The starting design was a helical minibinder of 64 residues, set against a glyoxalase from Bacteroidota, whose sequence here may be one domain of the protein.

Target: MRPEIITQPSESVLESFQNQTLRPILKQQNELLLAIFRQYVSVRKGAFYKLSETEQLEYISHSVKRDMKFKHYLEGIIAGHFTLEEYQLFLENEEELTKRLINLLVQRLQSQLRLLTK

Starting design: MSELEKKVKRLFDKYMDPNATKEERDRYYDEIMKLLQGASEEERKKIGVGFITELDIFAGEENQ

The two are predicted to dock like this:
Amino acid sequence: MRPEIITQPSESVLESFQNQTLRPILKQQNELLLAIFRQYVSVRKGAFYKLSETEQLEYISHSVKRDMKFKHYLEGIIAGHFTLEEYQLFLENEEELTKRLINLLVQRLQSQLRLLTK
Amino acid sequence: MSELEKKVKRLFDKYMDPNATKEERDRYYDEIMKLLQGASEEERKKIGVGFITELDIFAGEENQ
């Protein structure tokens, strides 16, 4: 019988990195992330504030995922809190961990919509 | 294409005209936003929040 191959070692690694590195950093930086998004909207003409709640959620998702300058800005802020070891782990699964980070950023901002519309 | 979509598209084309002045672009932007605010959510869904977001991204880049 062949030794069993772990079919999802990257998934276990991804989940561990997400829960032990990404989520704690996002929680620690929560007030900064809110301030950054408010500034993002303020240097624009404020269309965000004129939208319905559902549309505001979509605006957040679109801006974080599709505005490449903003996306890379946010990625850099979070990566700046990595230790060197965490950064090396991040690079080993960069594409997948970037997707998780972006989804976590979107979810965190969307869950706090009330604080963004004050 | 709905009448709202046609009006927004015409204004957007004027907004994107490389010969437009900043004052003209601000006016076209404001006209687009007035049309969208006056429309029902169902009508705005046909245009899409993605369009509104991209317009805002472009306006922010011009102000930087």

All structures and binding effects described here were computed, and none was measured in a laboratory.

Helix 4 of the binder made most of the contacts. Its Val49, Ile52, Thr53 and Ile57 lay along the target from Leu51 to Asp67, Glu54 hydrogen-bonded to target His62, and Asp56 hydrogen-bonded to target Tyr59. From helix 2, Asp26 and Tyr29 met target Lys45, while Met33 rested on target Ala47. On helix 3, binder Arg44 formed a salt bridge with target Glu55. Every edit below was made in the binder and compared with the baseline, the best design up to that point.

The first mutant combined p.Gly50Leu and p.Thr53Ile and was expected to be a weaker binder. Gly50 had only grazed target His62, while Thr53 had packed against target Tyr59, His62 and Ser63. Both edits added bulk facing the same target helix, so crowding was plausible, but no reliable pose emerged to show it.

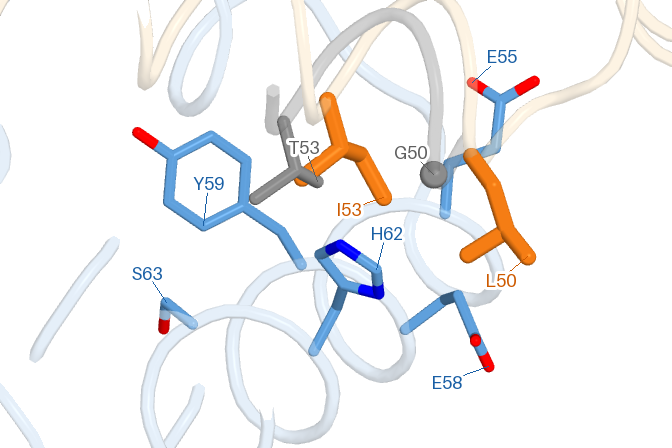
Edits p.Gly50Leu and p.Thr53Ile near target Tyr59, His62 and Ser63, with old side chains gray, new ones orange and target residues blue. In every panel, a dashed line is a polar contact in that particular model; the text counts only contacts that most of the models share.

Pairing p.Glu41Asp with p.Gly60Ser gave a mutant expected to bind more weakly. Glu41 had hydrogen-bonded to target Ser52, close to the like charge of target Glu55, and Gly60 had brushed target Val43 and Arg44. Aspartate has less reach than glutamate and serine needs more room than glycine, but with the pose uncertain, neither could be blamed.

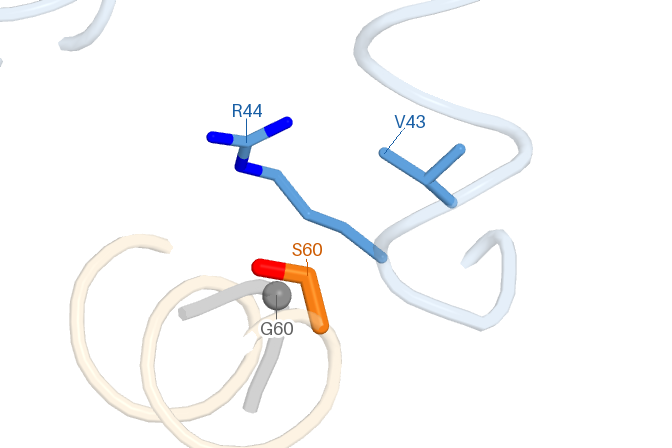
Edit p.Gly60Ser beside target Val43 and Arg44.

With p.Met33Arg and p.Val49Leu, the prediction was for a weaker binder. Met33 had covered target Ala47, and Val49 had sat against target Glu55, Glu58 and Tyr59. The mutant could not be placed with confidence. Arginine may have been unwelcome near the target's Lys45 and Lys50, or leucine may have been too long for the valine's space.

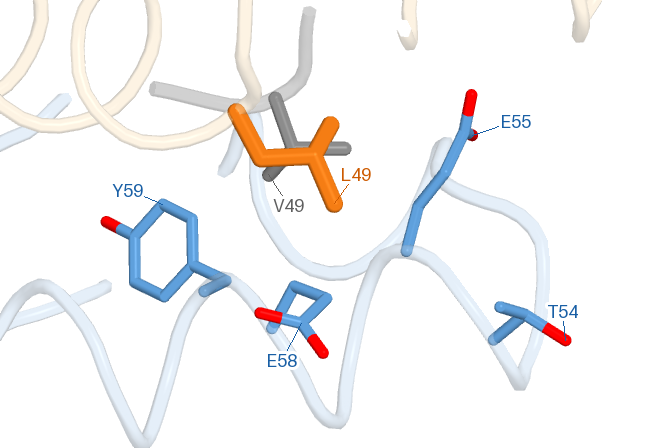
Edit p.Val49Leu with target Glu55, Glu58 and Tyr59.

The single edit p.Ala59Ile was expected to make a much stronger binder, and it became the baseline. Ala59, on helix 4, had made no lasting contact, whereas isoleucine packed against Arg44 and Lys45 in a target loop. These residues have charged tips but long hydrocarbon stems, and the larger nonpolar side chain probably gained by covering those stems. The interface also resettled. Binder Tyr29 reached target Ala47, Ile52 reached target Tyr59, and Val49 traded target Tyr59 for His62. Binder Glu41 lost both its hydrogen bond to target Ser52 and its awkward closeness to target Glu55.

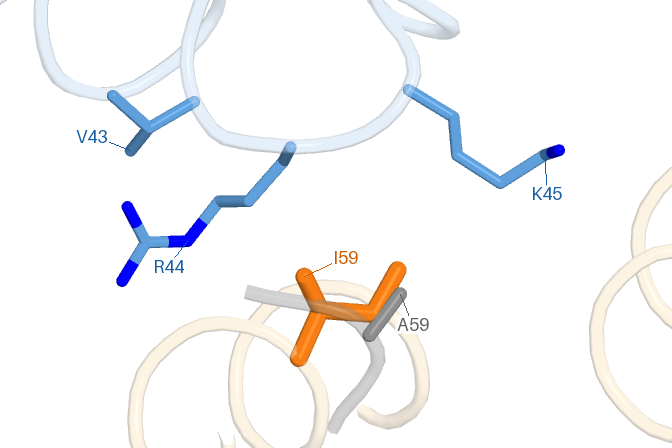
Edit p.Ala59Ile against target Val43, Arg44 and Lys45.

A mutant carrying p.Ile57Asn and p.Asn63Phe was expected to be a far weaker binder. Ile57 had packed against target Arg66 and Asp67, and Asn63 had hydrogen-bonded to the backbone of target Val43. The edits made a nonpolar contact polar and replaced an amide with a ring unable to make such a bond. Either might have mattered, and no dependable pose was available to separate them.

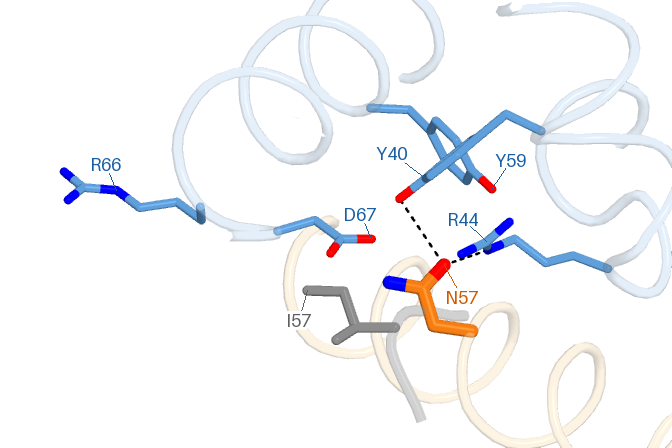
Edit p.Ile57Asn among target Tyr40, Arg44, Tyr59, Arg66 and Asp67.

For p.Gly50Pro with p.Ile57Tyr, the expectation was much weaker binding. Gly50 had lightly touched target His62, and Ile57 had lain on target Arg66 and Asp67. Proline lacks the backbone NH that a helix uses for hydrogen bonding and may have disturbed helix 4, while tyrosine may have been too large. The mutant's pose was too uncertain to check either idea.

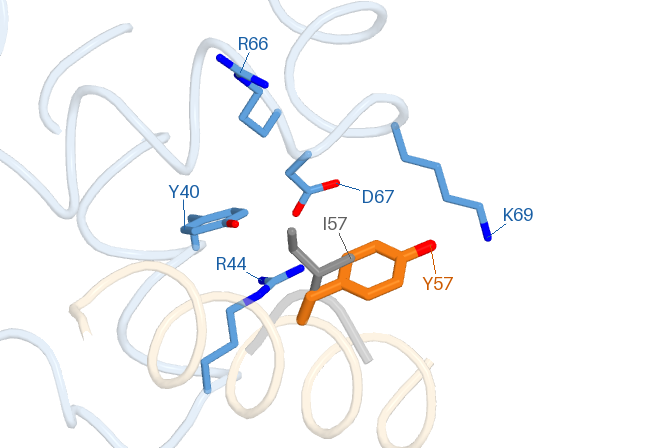
Edit p.Ile57Tyr near target Arg44, Arg66, Asp67 and Lys69.

Together, p.Thr53Val and p.Leu55Met were expected to give a stronger binder, and both were carried into the new baseline. Valine kept threonine's packing against target Tyr59 and His62, replacing a hydroxyl with a methyl of similar size, which may have suited those rings better. Position 55 had no stable target contact before or after, and binder Val49 lost its contact with target His62. The contacts therefore did not explain the gain, and neither edit could take sole credit.

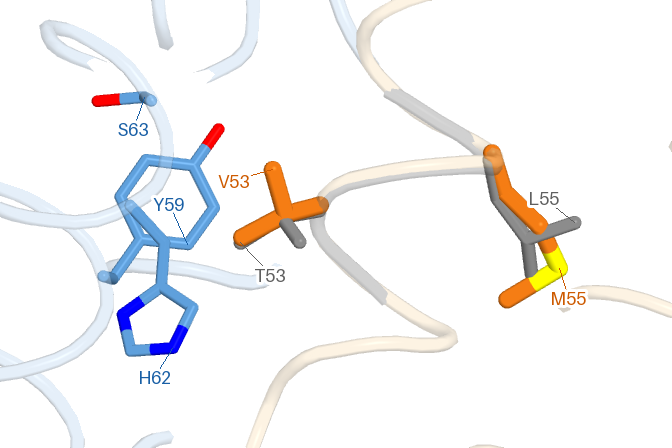
Edits p.Thr53Val and p.Leu55Met, shown with target Tyr59, His62 and Ser63.

The mutant with p.Tyr29Arg and p.Val49Ala was expected to bind far more weakly. Tyr29 had packed on target Lys45 and Ala47. Arginine kept only the Lys45 packing and, although it hydrogen-bonded to the backbone of target Arg44, put a positive charge beside that lysine. Target Lys45 lost its salt bridge with binder Asp30 and its packing with Ile59. Ala49 still met target Glu55 and Glu58 and added a backbone hydrogen bond to the latter. Disruption around Lys45 seemed the likelier cause, though the alanine could not be excluded.

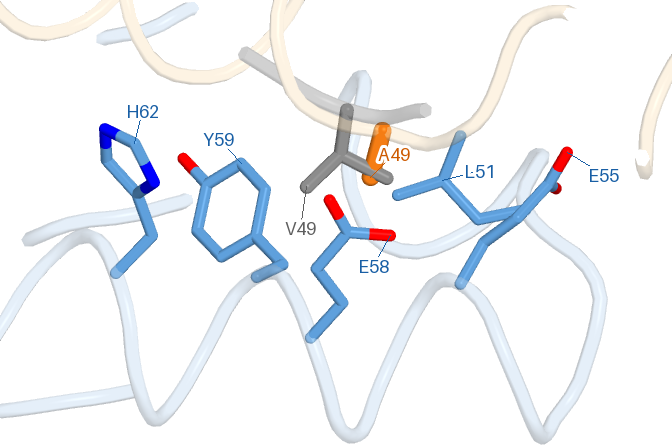
Edit p.Val49Ala with target Leu51, Glu55, Glu58, Tyr59 and His62.

Combining p.Tyr29Ala and p.Met33Gln produced what was expected to be a much weaker binder. Tyrosine and methionine had together covered target Lys45, Ala47 and Lys50, which their replacements only skimmed. Binder Gln37 picked up target Lys50 and Glu41 returned to target Ser52 and Glu55, but Ile52 left target Tyr59 and Ile59 left target Lys45. Removing nonpolar bulk from helix 2 appeared to have loosened helix 4 as well.

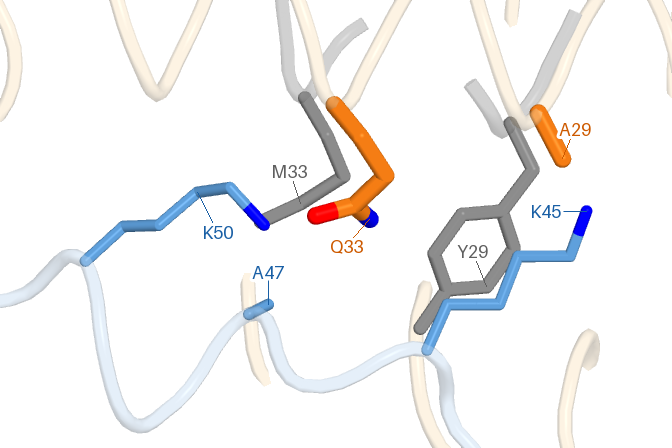
Edits p.Tyr29Ala and p.Met33Gln near target Lys45, Ala47 and Lys50, with the old binder laid onto the new pose.

On its own, p.Asp56Gln was expected to make a far weaker binder. Glutamine kept aspartate's packing and hydrogen bonds with target Arg44 and Tyr59, and even added a bond to that arginine's backbone. Binder Val49 also regained target His62. The losses lay on helix 2, where Tyr29 and Met33 came off target Ala47 and Asp30 lost its salt bridge to target Lys45. The longer side chain may have nudged the partners apart, and giving up a negative charge beside a basic loop may have added to the cost. An extra hydrogen bond was no guarantee of a better interface.

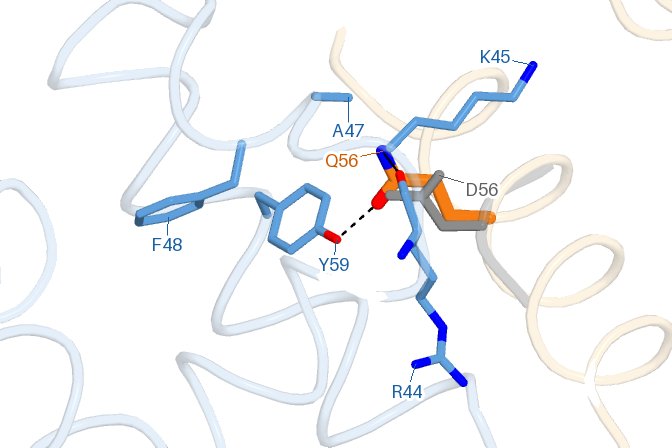
Edit p.Asp56Gln among target Arg44, Lys45, Ala47, Phe48 and Tyr59.

Edits p.Ile52Met and p.Ile57Tyr led to a prediction of much weaker binding. The two isoleucines had packed on target Tyr59 and on target Arg66 and Asp67, respectively, and the mutant had no trustworthy pose. Tyrosine at 57 had now featured in two large losses, suggesting a poor fit, though each time with another edit.

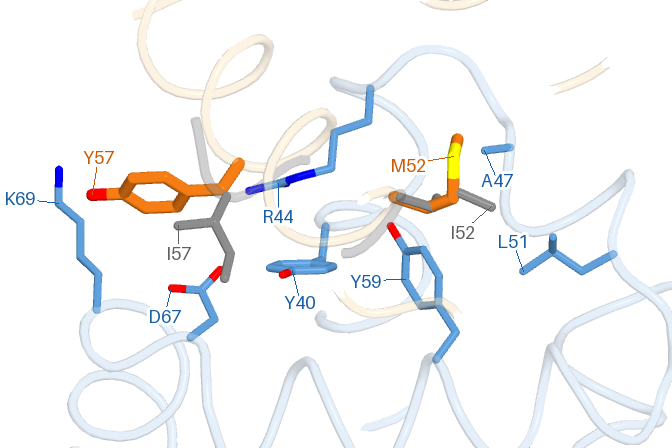
Edits p.Ile52Met and p.Ile57Tyr with target Tyr40, Leu51, Tyr59 and Asp67.

The p.Val53Gly mutant was expected to bind about as well as the baseline, which was kept. Glycine made only glancing contact with target Tyr59 and His62, where valine had packed, but binder Glu54 now leaned on target His62 and hydrogen-bonded to it. That neighbor may have compensated. In any case, the valine's packing appeared dispensable.

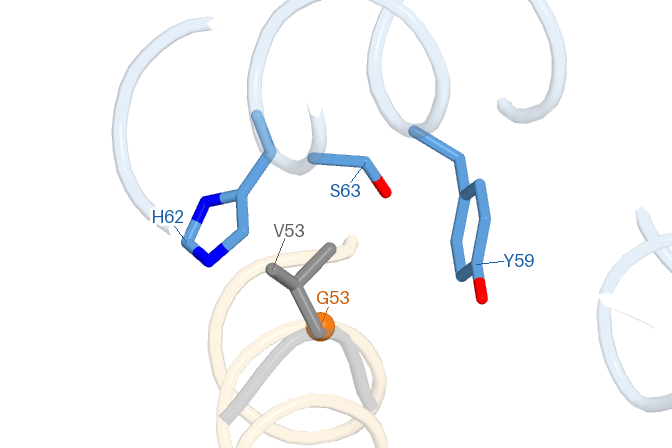
Edit p.Val53Gly facing target Tyr59, His62 and Ser63.

A much weaker binder was expected from p.Met33Gly with p.Glu54Tyr. Glycine gave up methionine's packing on target Ala47 and hardly reached target Lys50. Tyrosine found no steady partner, where glutamate had grazed target Arg66. Binder Tyr29 gained a hydrogen bond to the backbone of target Arg44 but left Ala47, Ile52 left target Tyr59, Ile57 left target Arg66, and Glu41 again approached target Ser52 and Glu55. The shift resembled that in the mutant with glutamine at 33, hinting that this position helped seat the binder.

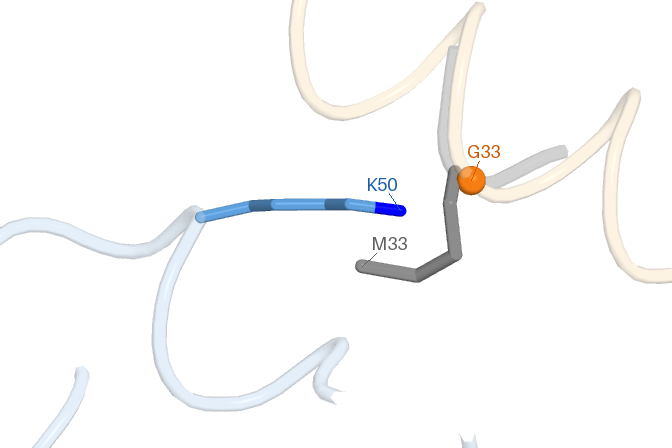
Edit p.Met33Gly near target Lys50, with the old binder laid onto the new pose.

With p.Leu4Thr and p.Glu62Leu, expected binding was essentially unchanged, and the baseline stayed. Neither position, one on helix 1 and the other on helix 4, held a steady target contact before or after, which probably explained the indifference.

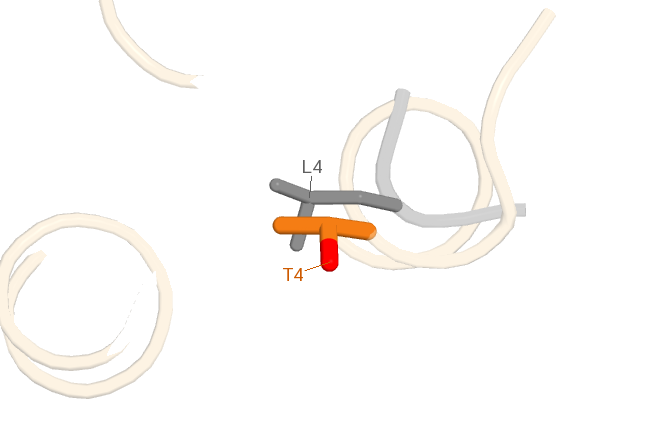
Edit p.Leu4Thr, with no target residue close enough to be drawn.

The pair p.Tyr29Phe and p.Val53Ile was expected to yield a weaker binder. Phenylalanine kept tyrosine's packing on target Lys45 and Ala47, and isoleucine added target Ser63 to valine's contacts with Tyr59 and His62. The contacts offered no clear reason for the loss. Isoleucine may have been a little too large, which would fit the first mutant and the tolerance of glycine, but the missing hydroxyl at 29 could also have mattered.

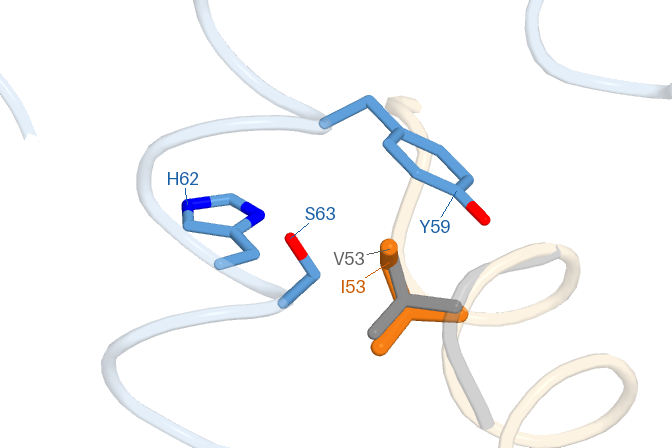
Edit p.Val53Ile against target Tyr59, His62 and Ser63.

Making p.Glu41Asp and p.Glu54Asp together left the expected binding about the same, and neither was kept. Position 41 had no steady target contact with either side chain. Asp54 turned glutamate's faint contact with target Arg66 into a salt bridge, and binder Val53 reached target Ser63. Charged groups shed water to pair up, which may be why the bridge brought no net gain.

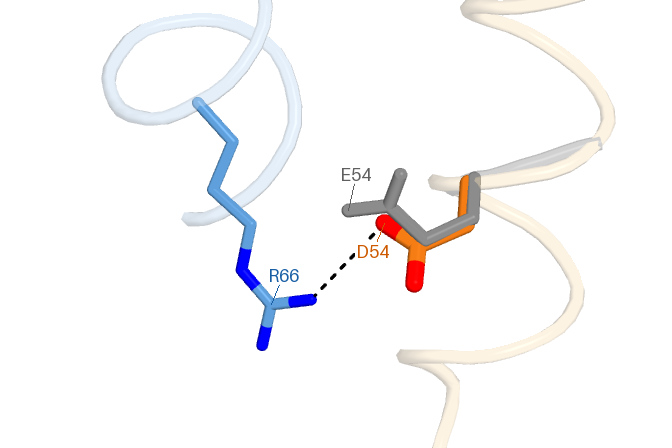
Edit p.Glu54Asp beside target Arg66.

A mutant with p.Met33Phe and p.Glu54Asp was expected to be neither stronger nor weaker as a binder, so the baseline stood. Phenylalanine packed on target Ala47 and Lys50 as methionine had, suggesting that another large nonpolar side chain could serve there. Asp54 again bridged to target Arg66 and Val53 again touched target Ser63, without evident benefit.

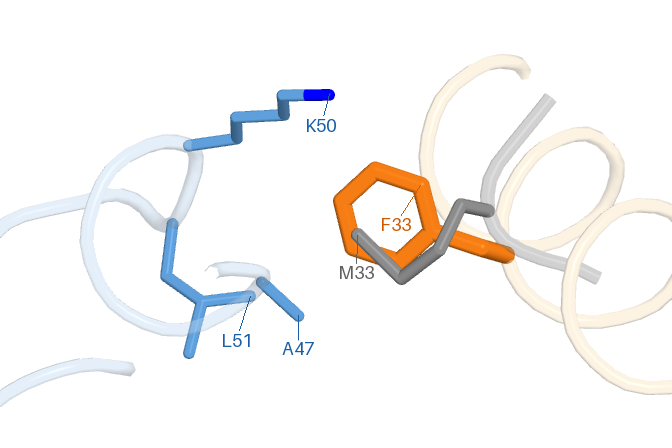
Edit p.Met33Phe with target Ala47, Lys50 and Leu51.

The best design overall carried p.Ala59Ile, p.Thr53Val and p.Leu55Met. It had a confidently modelled interface and was expected to be a much stronger binder than the starting design.

Final design: MSELEKKVKRLFDKYMDPNATKEERDRYYDEIMKLLQGASEEERKKIGVGFIVEMDIFIGEENQ

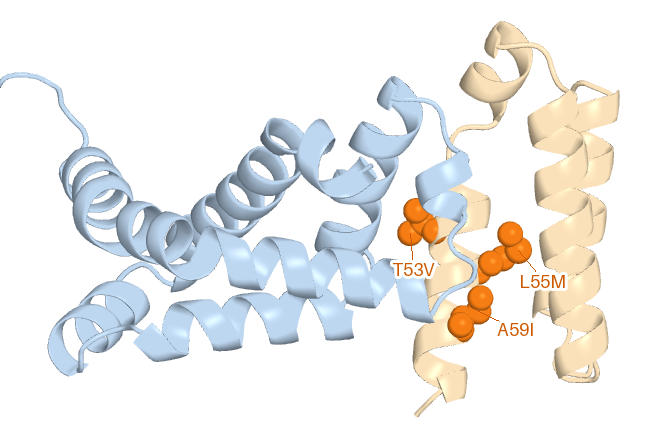
The whole final complex, with the target pale blue, the binder pale orange and side chains that differ from the start as orange spheres.

Against this target, the predictions favored a binder that enclosed the stretch from target Arg44 to Lys50 between helices 2 and 4. The clearest preferences, each isolated by a single edit, were isoleucine over alanine at binder position 59, covering target Arg44 and Lys45, and aspartate over glutamine at 56, against target Arg44 and Tyr59. Paired edits pointed less firmly to tyrosine at 29 and a large nonpolar residue at 33, with binder Asp26 and Asp30 supplying charge partners for target Lys45. Along helix 4, the favored design kept branched nonpolar residues at 49, 52 and 57, a side chain no larger than valine at 53, and Asn63 bonded to the target backbone. Predicted losses accompanied arginine at 29 or 33, reduced nonpolar bulk at those positions, replacement of Gly50, and asparagine or tyrosine at 57, although none of these was tested alone. Extra polar contacts did not by themselves improve predicted binding, and the models favored keeping the packing around target Lys45 and Ala47 intact.